Reshaping a nanobody against a TfoX domain

A phenylalanine sits on a loop of the target, with methionine, tryptophan, threonine and phenylalanine side chains from a nanobody gathered around it. That target is a TfoX N-terminal domain-containing protein from Alphaproteobacteria. Plausible as they may look, all structures and binding effects here are computed, not measured.

The target sequence: MAVTTEFKAFVCDHLSALGEISTRNMFVGAGVYVQGVMFALLADDMLYVKANEAMMADLAPLGCGPFMVDFGKGKEPKPMAYWTIPESAMDDPHEAVIWARRAMEYALSKKK

The starting nanobody: EVQLVESGGGLVQAGGSLRLSCVASGITFGDDMTAWYRQPPGNERDWVATIYLDGTFYADSVKGRFTVSRDNAKNTLYLQMNSLEPEDTATYYCWDDDYDIWGQGTLVTVSS

The predicted pose of the binder on its target:
Amino acid sequence: MAVTTEFKAFVCDHLSALGEISTRNMFVGAGVYVQGVMFALLADDMLYVKANEAMMADLAPLGCGPFMVDFGKGKEPKPMAYWTIPESAMDDPHEAVIWARRAMEYALSKKK
Amino acid sequence: EVQLVESGGGLVQAGGSLRLSCVASGITFGDDMTAWYRQPPGNERDWVATIYLDGTFYADSVKGRFTVSRDNAKNTLYLQMNSLEPEDTATYYCWDDDYDIWGQGTLVTVSS
């Protein structure tokens, strides 16, 4: 499913405390970037942040989970290391930025 | 040092074929999500094809003509391009999600 222009704009504004947010189309929707670093993805008008094991451990008890890639052809879906954030964060940009900053920092650590 | 190096670009007549290669050094592709993107002259970088785990995914404009593959023993990502059209003219870039790095690109020019 495509990601709507409205949702892209919402996310860019919602996370703007990180800096200038941009998107680039991908095979499942769009990658979300700040200063050239992809820290999140959008699919089916849902936001998934790049998550290391520590973030996953914090997010799972809150009912969050990974984006699941559908391979078709009778293959089982597989998780990506991109996870939803709590619904409360989607209503509060300050809360969302806390998760998104952790995701950005993780993404930057992998570039070293 | 982490590096992706694309090769195989060149000038080709419409209807022709090319095979692009992207060799990784300093990293191992392994299970990474890897992709080809292209940037037509004067345009934005567009997604072309992705390989992730057991799956391959293609932009609608290249389905049936392009095939992405990966040889992890050679640490190389490939793009086989058949039935080339002038609209396929672009600089083609290799990308690895886990390290969020790009190659320098290889130019493909398709003449009519």

Numbering runs sequentially along each chain, with no antibody scheme. That target phenylalanine is Phe27, which joins Met26, Val69, Phe71 and Met80 in a hydrophobic patch facing the binder's CDR1, CDR2 and framework. CDR3 meets the target's Lys50 and its lysine-rich tail. Every swap is made in the binder, on the running best.

The first mutant puts glutamate in place of both Tyr52, which rests on the target's Val69, Phe71 and Met80, and Asp97, which bonds to its Lys50 and Tyr82. The pair is expected to weaken the complex. No reliable pose emerges, so contacts cannot tell us why.

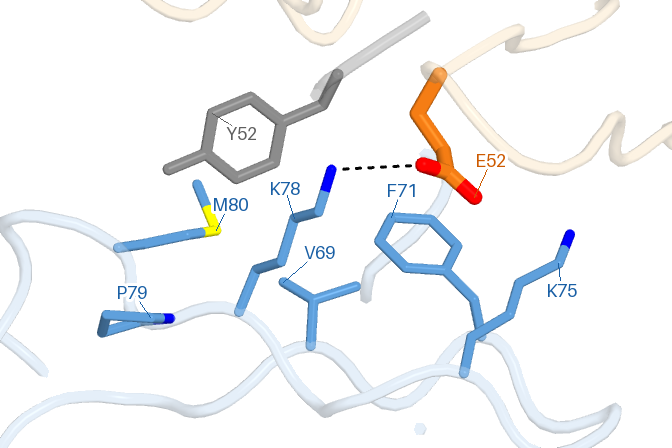
Glutamate in place of Tyr52, with the old side chain gray, the new one orange, and target residues including Val69, Phe71 and Met80 blue. Here and below, any dashes link polar atoms that lie close in one sampled model; a bond that most other predictions lack is treated as absent in the text.

Next comes glutamate in place of Asp97 alone, at CDR3's link to the target's Lys50 and Tyr82. This leaves a stronger predicted binder and becomes the running best. Glu97 keeps the salt bridge and hydrogen bond and also leans on Tyr82, probably thanks to its extra methylene, although binder Asp98 loses a salt bridge. That points to Glu52 as the earlier problem.

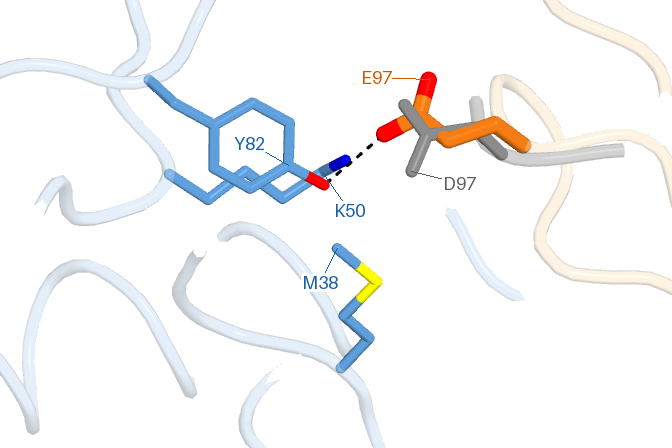
Glutamate in place of Asp97, beside the target's Met38, Lys50 and Tyr82.

Valine goes in place of Gly55, a CDR2 residue that grazes the target's Phe71. This form is modelled to perform worse than the running best. It finds no dependable pose; perhaps the loop needs glycine's backbone freedom.

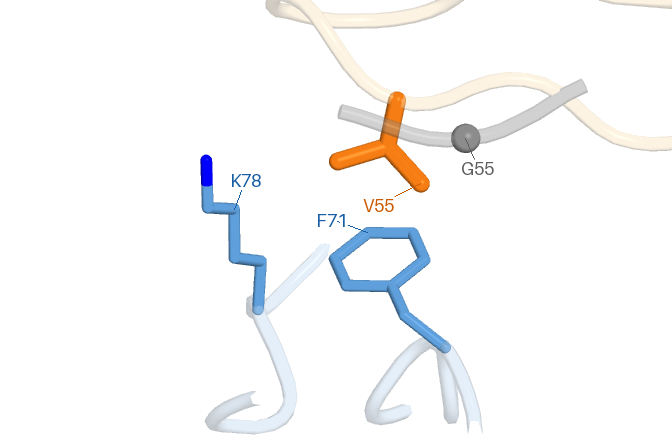
Valine in place of Gly55, near the target's Phe71 and Lys78.

Glycine goes in place of CDR3's Asp100, which lies against the target's Lys111 in a salt bridge. The swap is expected to strengthen the complex greatly, and it is kept. Gly100 hardly meets Lys111, but binder Asp98 regains its bridge to the target's Lys110, while binder Met33 and Tyr52 gain hydrophobic contacts. Removing the side chain may let the wider interface settle.

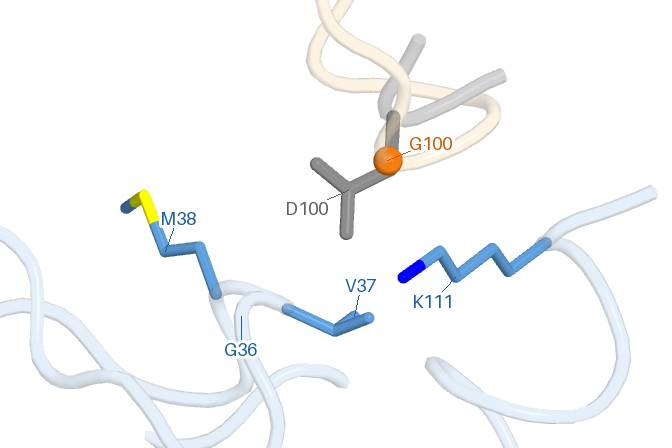
Glycine in place of Asp100, near the target's Val37, Met38 and Lys111.

Arginine in place of Tyr52, now touching the target's Val69 and Met80, leaves a far weaker predicted binder. The pose shifts, Arg52 lies against the target's Phe71 and Lys78, and binder Met33 loses the target's Met26 and Phe27. A charge probably suits this greasy patch poorly.

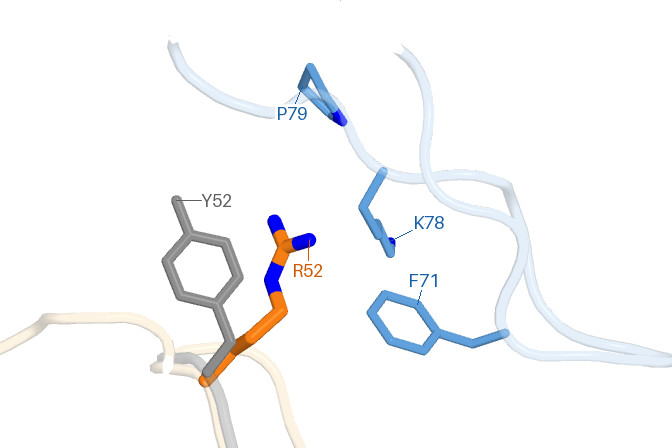
Arginine in place of Tyr52 near the target's Phe71 and Lys78, with the old binder laid onto the new pose.

Histidine goes in place of CDR2's Phe57, which contacts the target's Phe27 and Phe71. This form is predicted to do worse than the running best. His57 holds only Phe27, suggesting that a smaller, more polar ring cannot link the two aromatics.

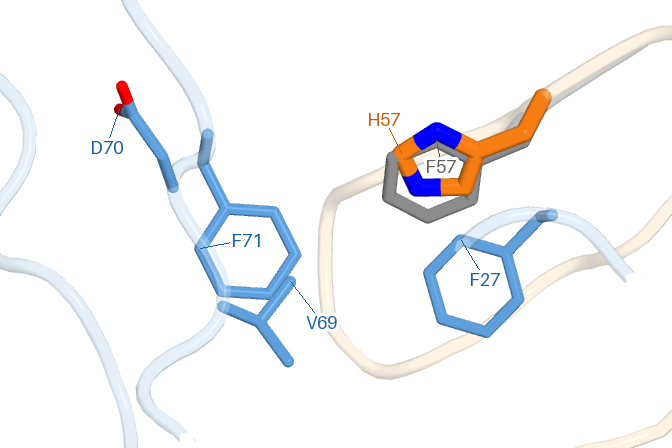
Histidine in place of Phe57, beside the target's Phe27 and Phe71.

Histidine in place of Tyr52, over the target's Val69 and Met80, is expected to weaken the complex sharply. His52 trades both partners for Phe71, and binder Met33 loses contacts too. The likely cost is reduced hydrophobic coverage.

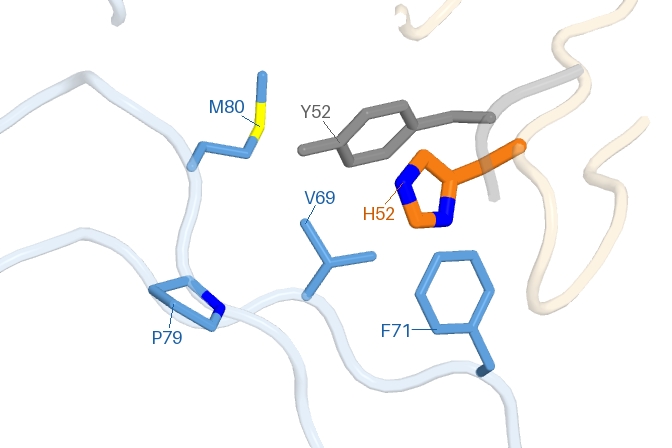
Histidine in place of Tyr52, beside the target's Val69, Phe71 and Met80.

In CDR1, tyrosine goes in place of Met33, which nestles against the target's Met26, Phe27 and Met80. The result is a weaker predicted binder. The ring keeps those partners and adds the target's Met38, so the contacts do not explain the loss. Flexible methionine may simply fit more comfortably.

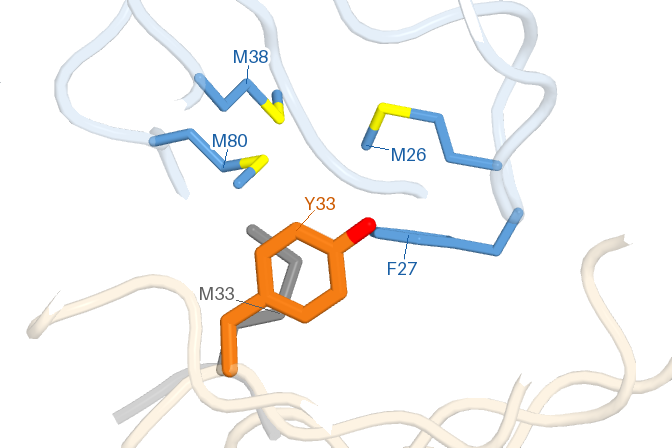
Tyrosine in place of Met33, among the target's Met26, Phe27, Met38 and Met80.

Threonine goes in place of CDR2's Leu53, which leans on the target's Phe71 and Lys78. In the model, this form falls behind the running best. Thr53 only skims both, and seems too short or polar, despite new hydrogen bonds elsewhere.

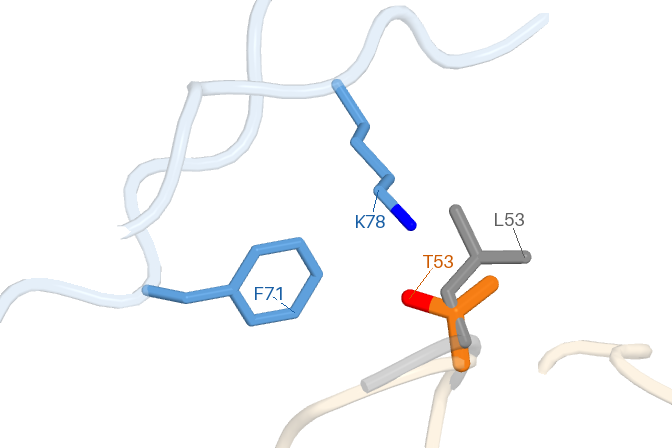
Threonine in place of Leu53, near the target's Phe71 and Lys78.

Another mutant combines proline in place of Leu53, beside the target's Phe71 and Lys78, with isoleucine in place of Asp98, the partner of its Lys110. Together they are expected to weaken the complex greatly. Pro53 makes no lasting contact, and Ile98 merely brushes Lys110. Lost packing, the lost salt bridge or both could be responsible.

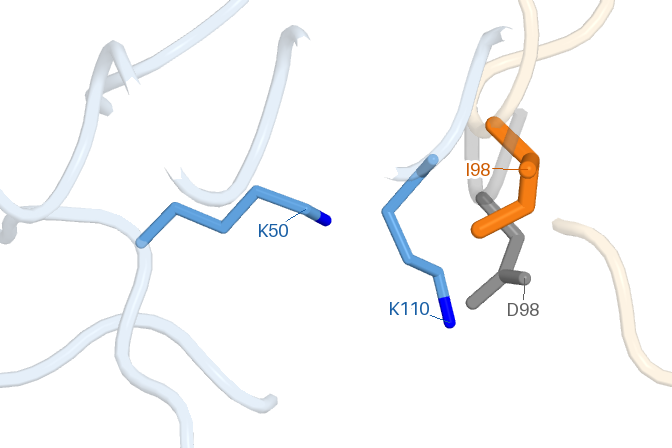
Isoleucine in place of Asp98, near the target's Lys50 and Lys110.

Asparagine in place of Tyr52, the ring against the target's Val69 and Met80, leaves a much weaker predicted binder. The pose is uncertain, but a small amide is presumably a poor cover for a hydrophobic surface.

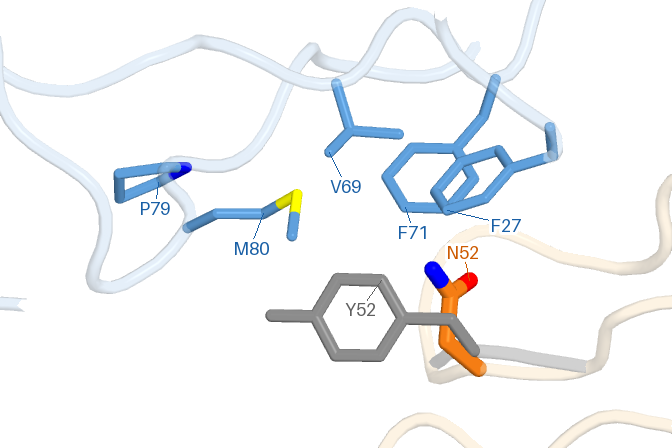
Asparagine in place of Tyr52 near the target's Val69, Phe71 and Met80, with the mutant laid onto the earlier pose.

Tryptophan goes in place of Gly100, which just reaches the target's Lys111. This form is computed to perform far worse than the running best. Trp100 touches the target's Val37, Lys50, Ala107, Lys110 and Lys111, yet binder Trp95 loses the target's Met38. Bulk here may pry neighboring contacts apart.

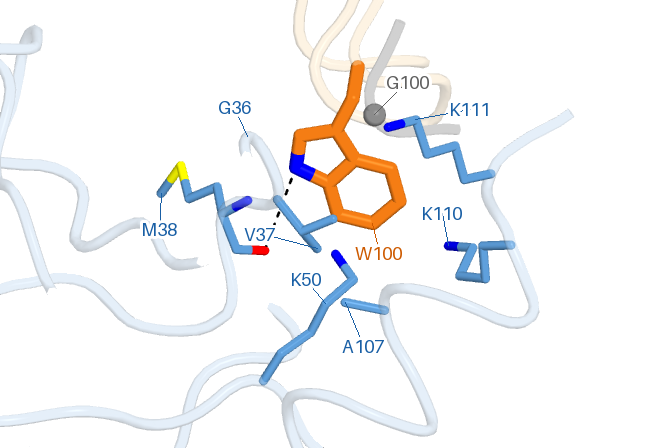
Tryptophan in place of Gly100, among the target's Val37, Lys50, Ala107, Lys110 and Lys111.

The next mutant has phenylalanine in place of Tyr52, on the target's Val69 and Met80, and tyrosine in place of Asp98, salt-bridged to its Lys110. The pair is expected to strengthen the complex, and both are carried forward. Phe52 keeps those partners and adds the target's Phe71, while Tyr98 lies along Lys110 and hydrogen-bonds to it. Binder Glu97 and Trp102 gain hydrogen bonds too. Better packing at either site could explain the gain, but neither swap is tested alone.

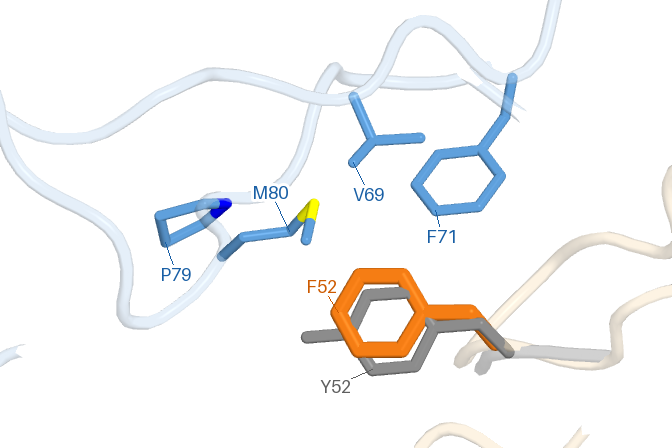
Phenylalanine in place of Tyr52, beside the target's Val69, Phe71 and Met80.

Isoleucine in place of CDR3's Tyr99, which rests against the target's terminal Lys112, leaves a far weaker predicted binder. Ile99 only grazes the target's Gly36 and Lys112, and binder Phe52 loses the target's Phe71. New polar contacts to Lys112 from CDR1 apparently cannot replace the ring's packing.

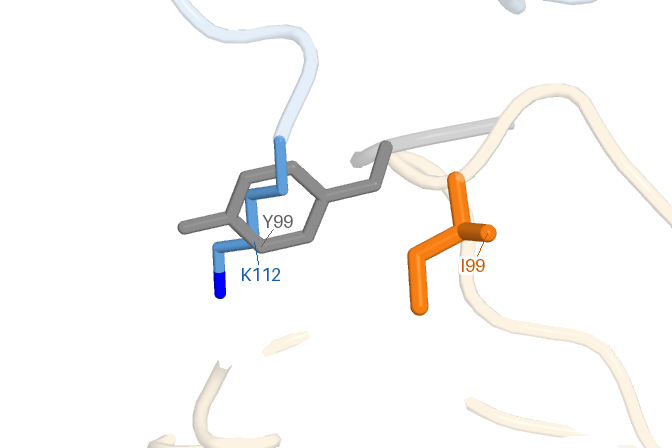
Isoleucine in place of Tyr99 near the target's Lys112, with the old binder laid onto the new pose.

Phenylalanine goes in place of Leu53, against the target's Phe71 and Lys78. This form is predicted to perform about on a par with the running best, so leucine stays. Phe53 retains only Lys78, and packing gained elsewhere seems to offset lost hydrogen bonds.

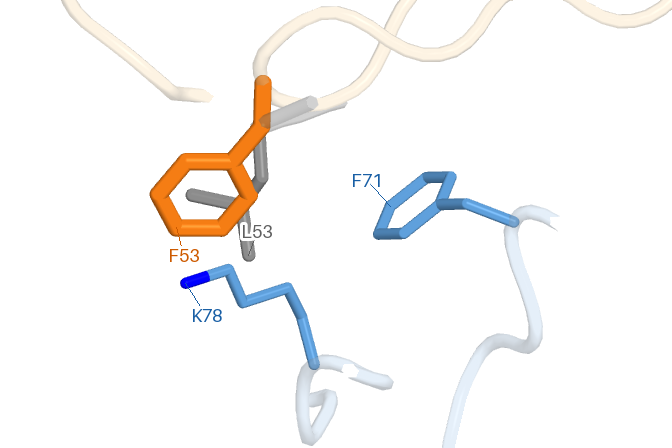
Phenylalanine in place of Leu53, beside the target's Phe71 and Lys78.

Tyrosine in place of Phe57, which spans the target's Phe27 and Phe71, is expected to weaken the complex severely. The pose shifts, and Tyr57 leaves Phe27 to sit against the target's Phe71 and Lys78. The original niche may have no place for a polar hydroxyl.

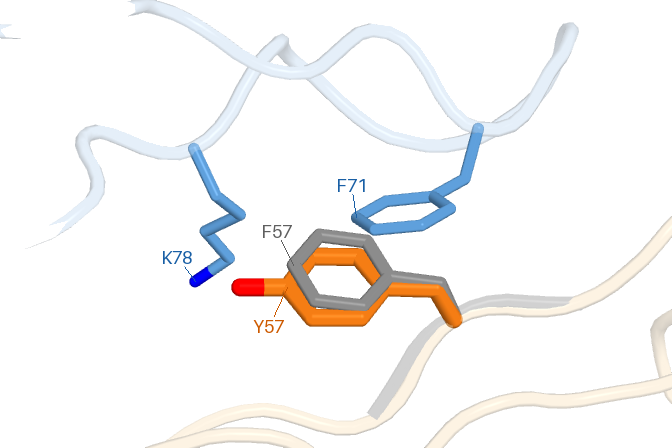
Tyrosine in place of Phe57 near the target's Phe71 and Lys78, with the old binder laid onto the new pose.

Glutamate in place of Tyr99, alongside the target's Lys112, leaves a much weaker predicted binder. Glu99 scarcely reaches the target's Lys110 and Lys111 and forms no salt bridge. Opposite charge seems a poor substitute for a ring lying against lysine.

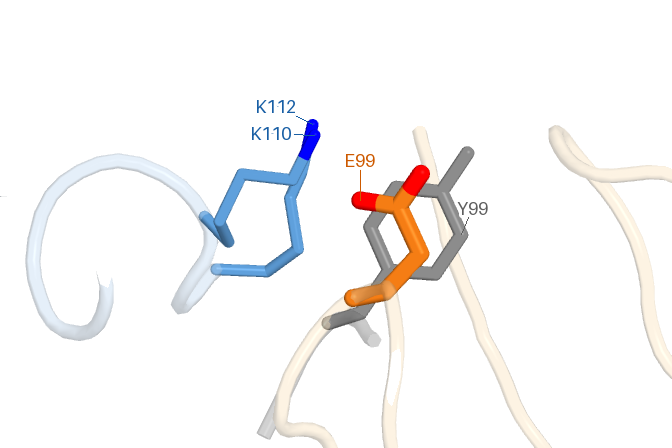
Glutamate in place of Tyr99, near the target's Lys110 and Lys112.

Another mutant puts tryptophan in place of Tyr99, on the target's Lys112, and leucine in place of Gly100, which skims its Gly36, Val37 and Lys111. This form is modelled to do far worse than the running best. Trp99 only brushes the target's Lys110, Leu100 meets its Val37 and Ala107, and hydrogen bonds from binder Glu97 and Tyr98 are lost or rearranged. Crowding is plausible, though either swap could be the cause.

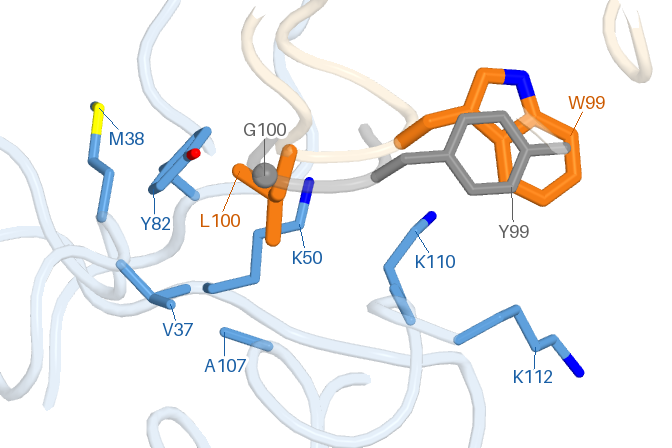
Tryptophan in place of Tyr99 and leucine in place of Gly100, near the target's Val37, Ala107, Lys110 and Lys112.

The overall best design carries Phe52, Glu97, Tyr98 and Gly100. It is predicted to bind far better than the start, with a confidently modelled interface.

Its sequence: EVQLVESGGGLVQAGGSLRLSCVASGITFGDDMTAWYRQPPGNERDWVATIFLDGTFYADSVKGRFTVSRDNAKNTLYLQMNSLEPEDTATYYCWDEYYGIWGQGTLVTVSS

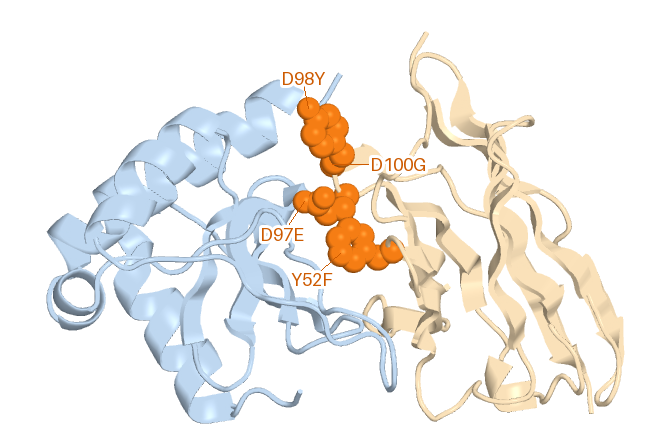
The whole final complex, with the target pale blue, the binder pale orange and the changed side chains as orange spheres.

The predictions favor a binder that covers the target's hydrophobic patch with nonpolar side chains: methionine at 33, phenylalanine at 52 and 57, and leucine or phenylalanine at 53, supported by the unchanged Trp47 and Thr50. Tyrosine also serves at 52, but not at 57. Toward the target's lysines, they favor glutamate at binder position 97 to engage Lys50 and Tyr82, and tyrosines at 98 and 99 to lie against Lys110 and Lys112, although Tyr98 is supported only in combination with Phe52.

They disfavor charged or small polar residues on the hydrophobic patch, and the side chains tried in place of glycine at 55 and 100. On this target, an extra contact or salt bridge appears worthwhile only if the rest of the interface stays comfortably seated.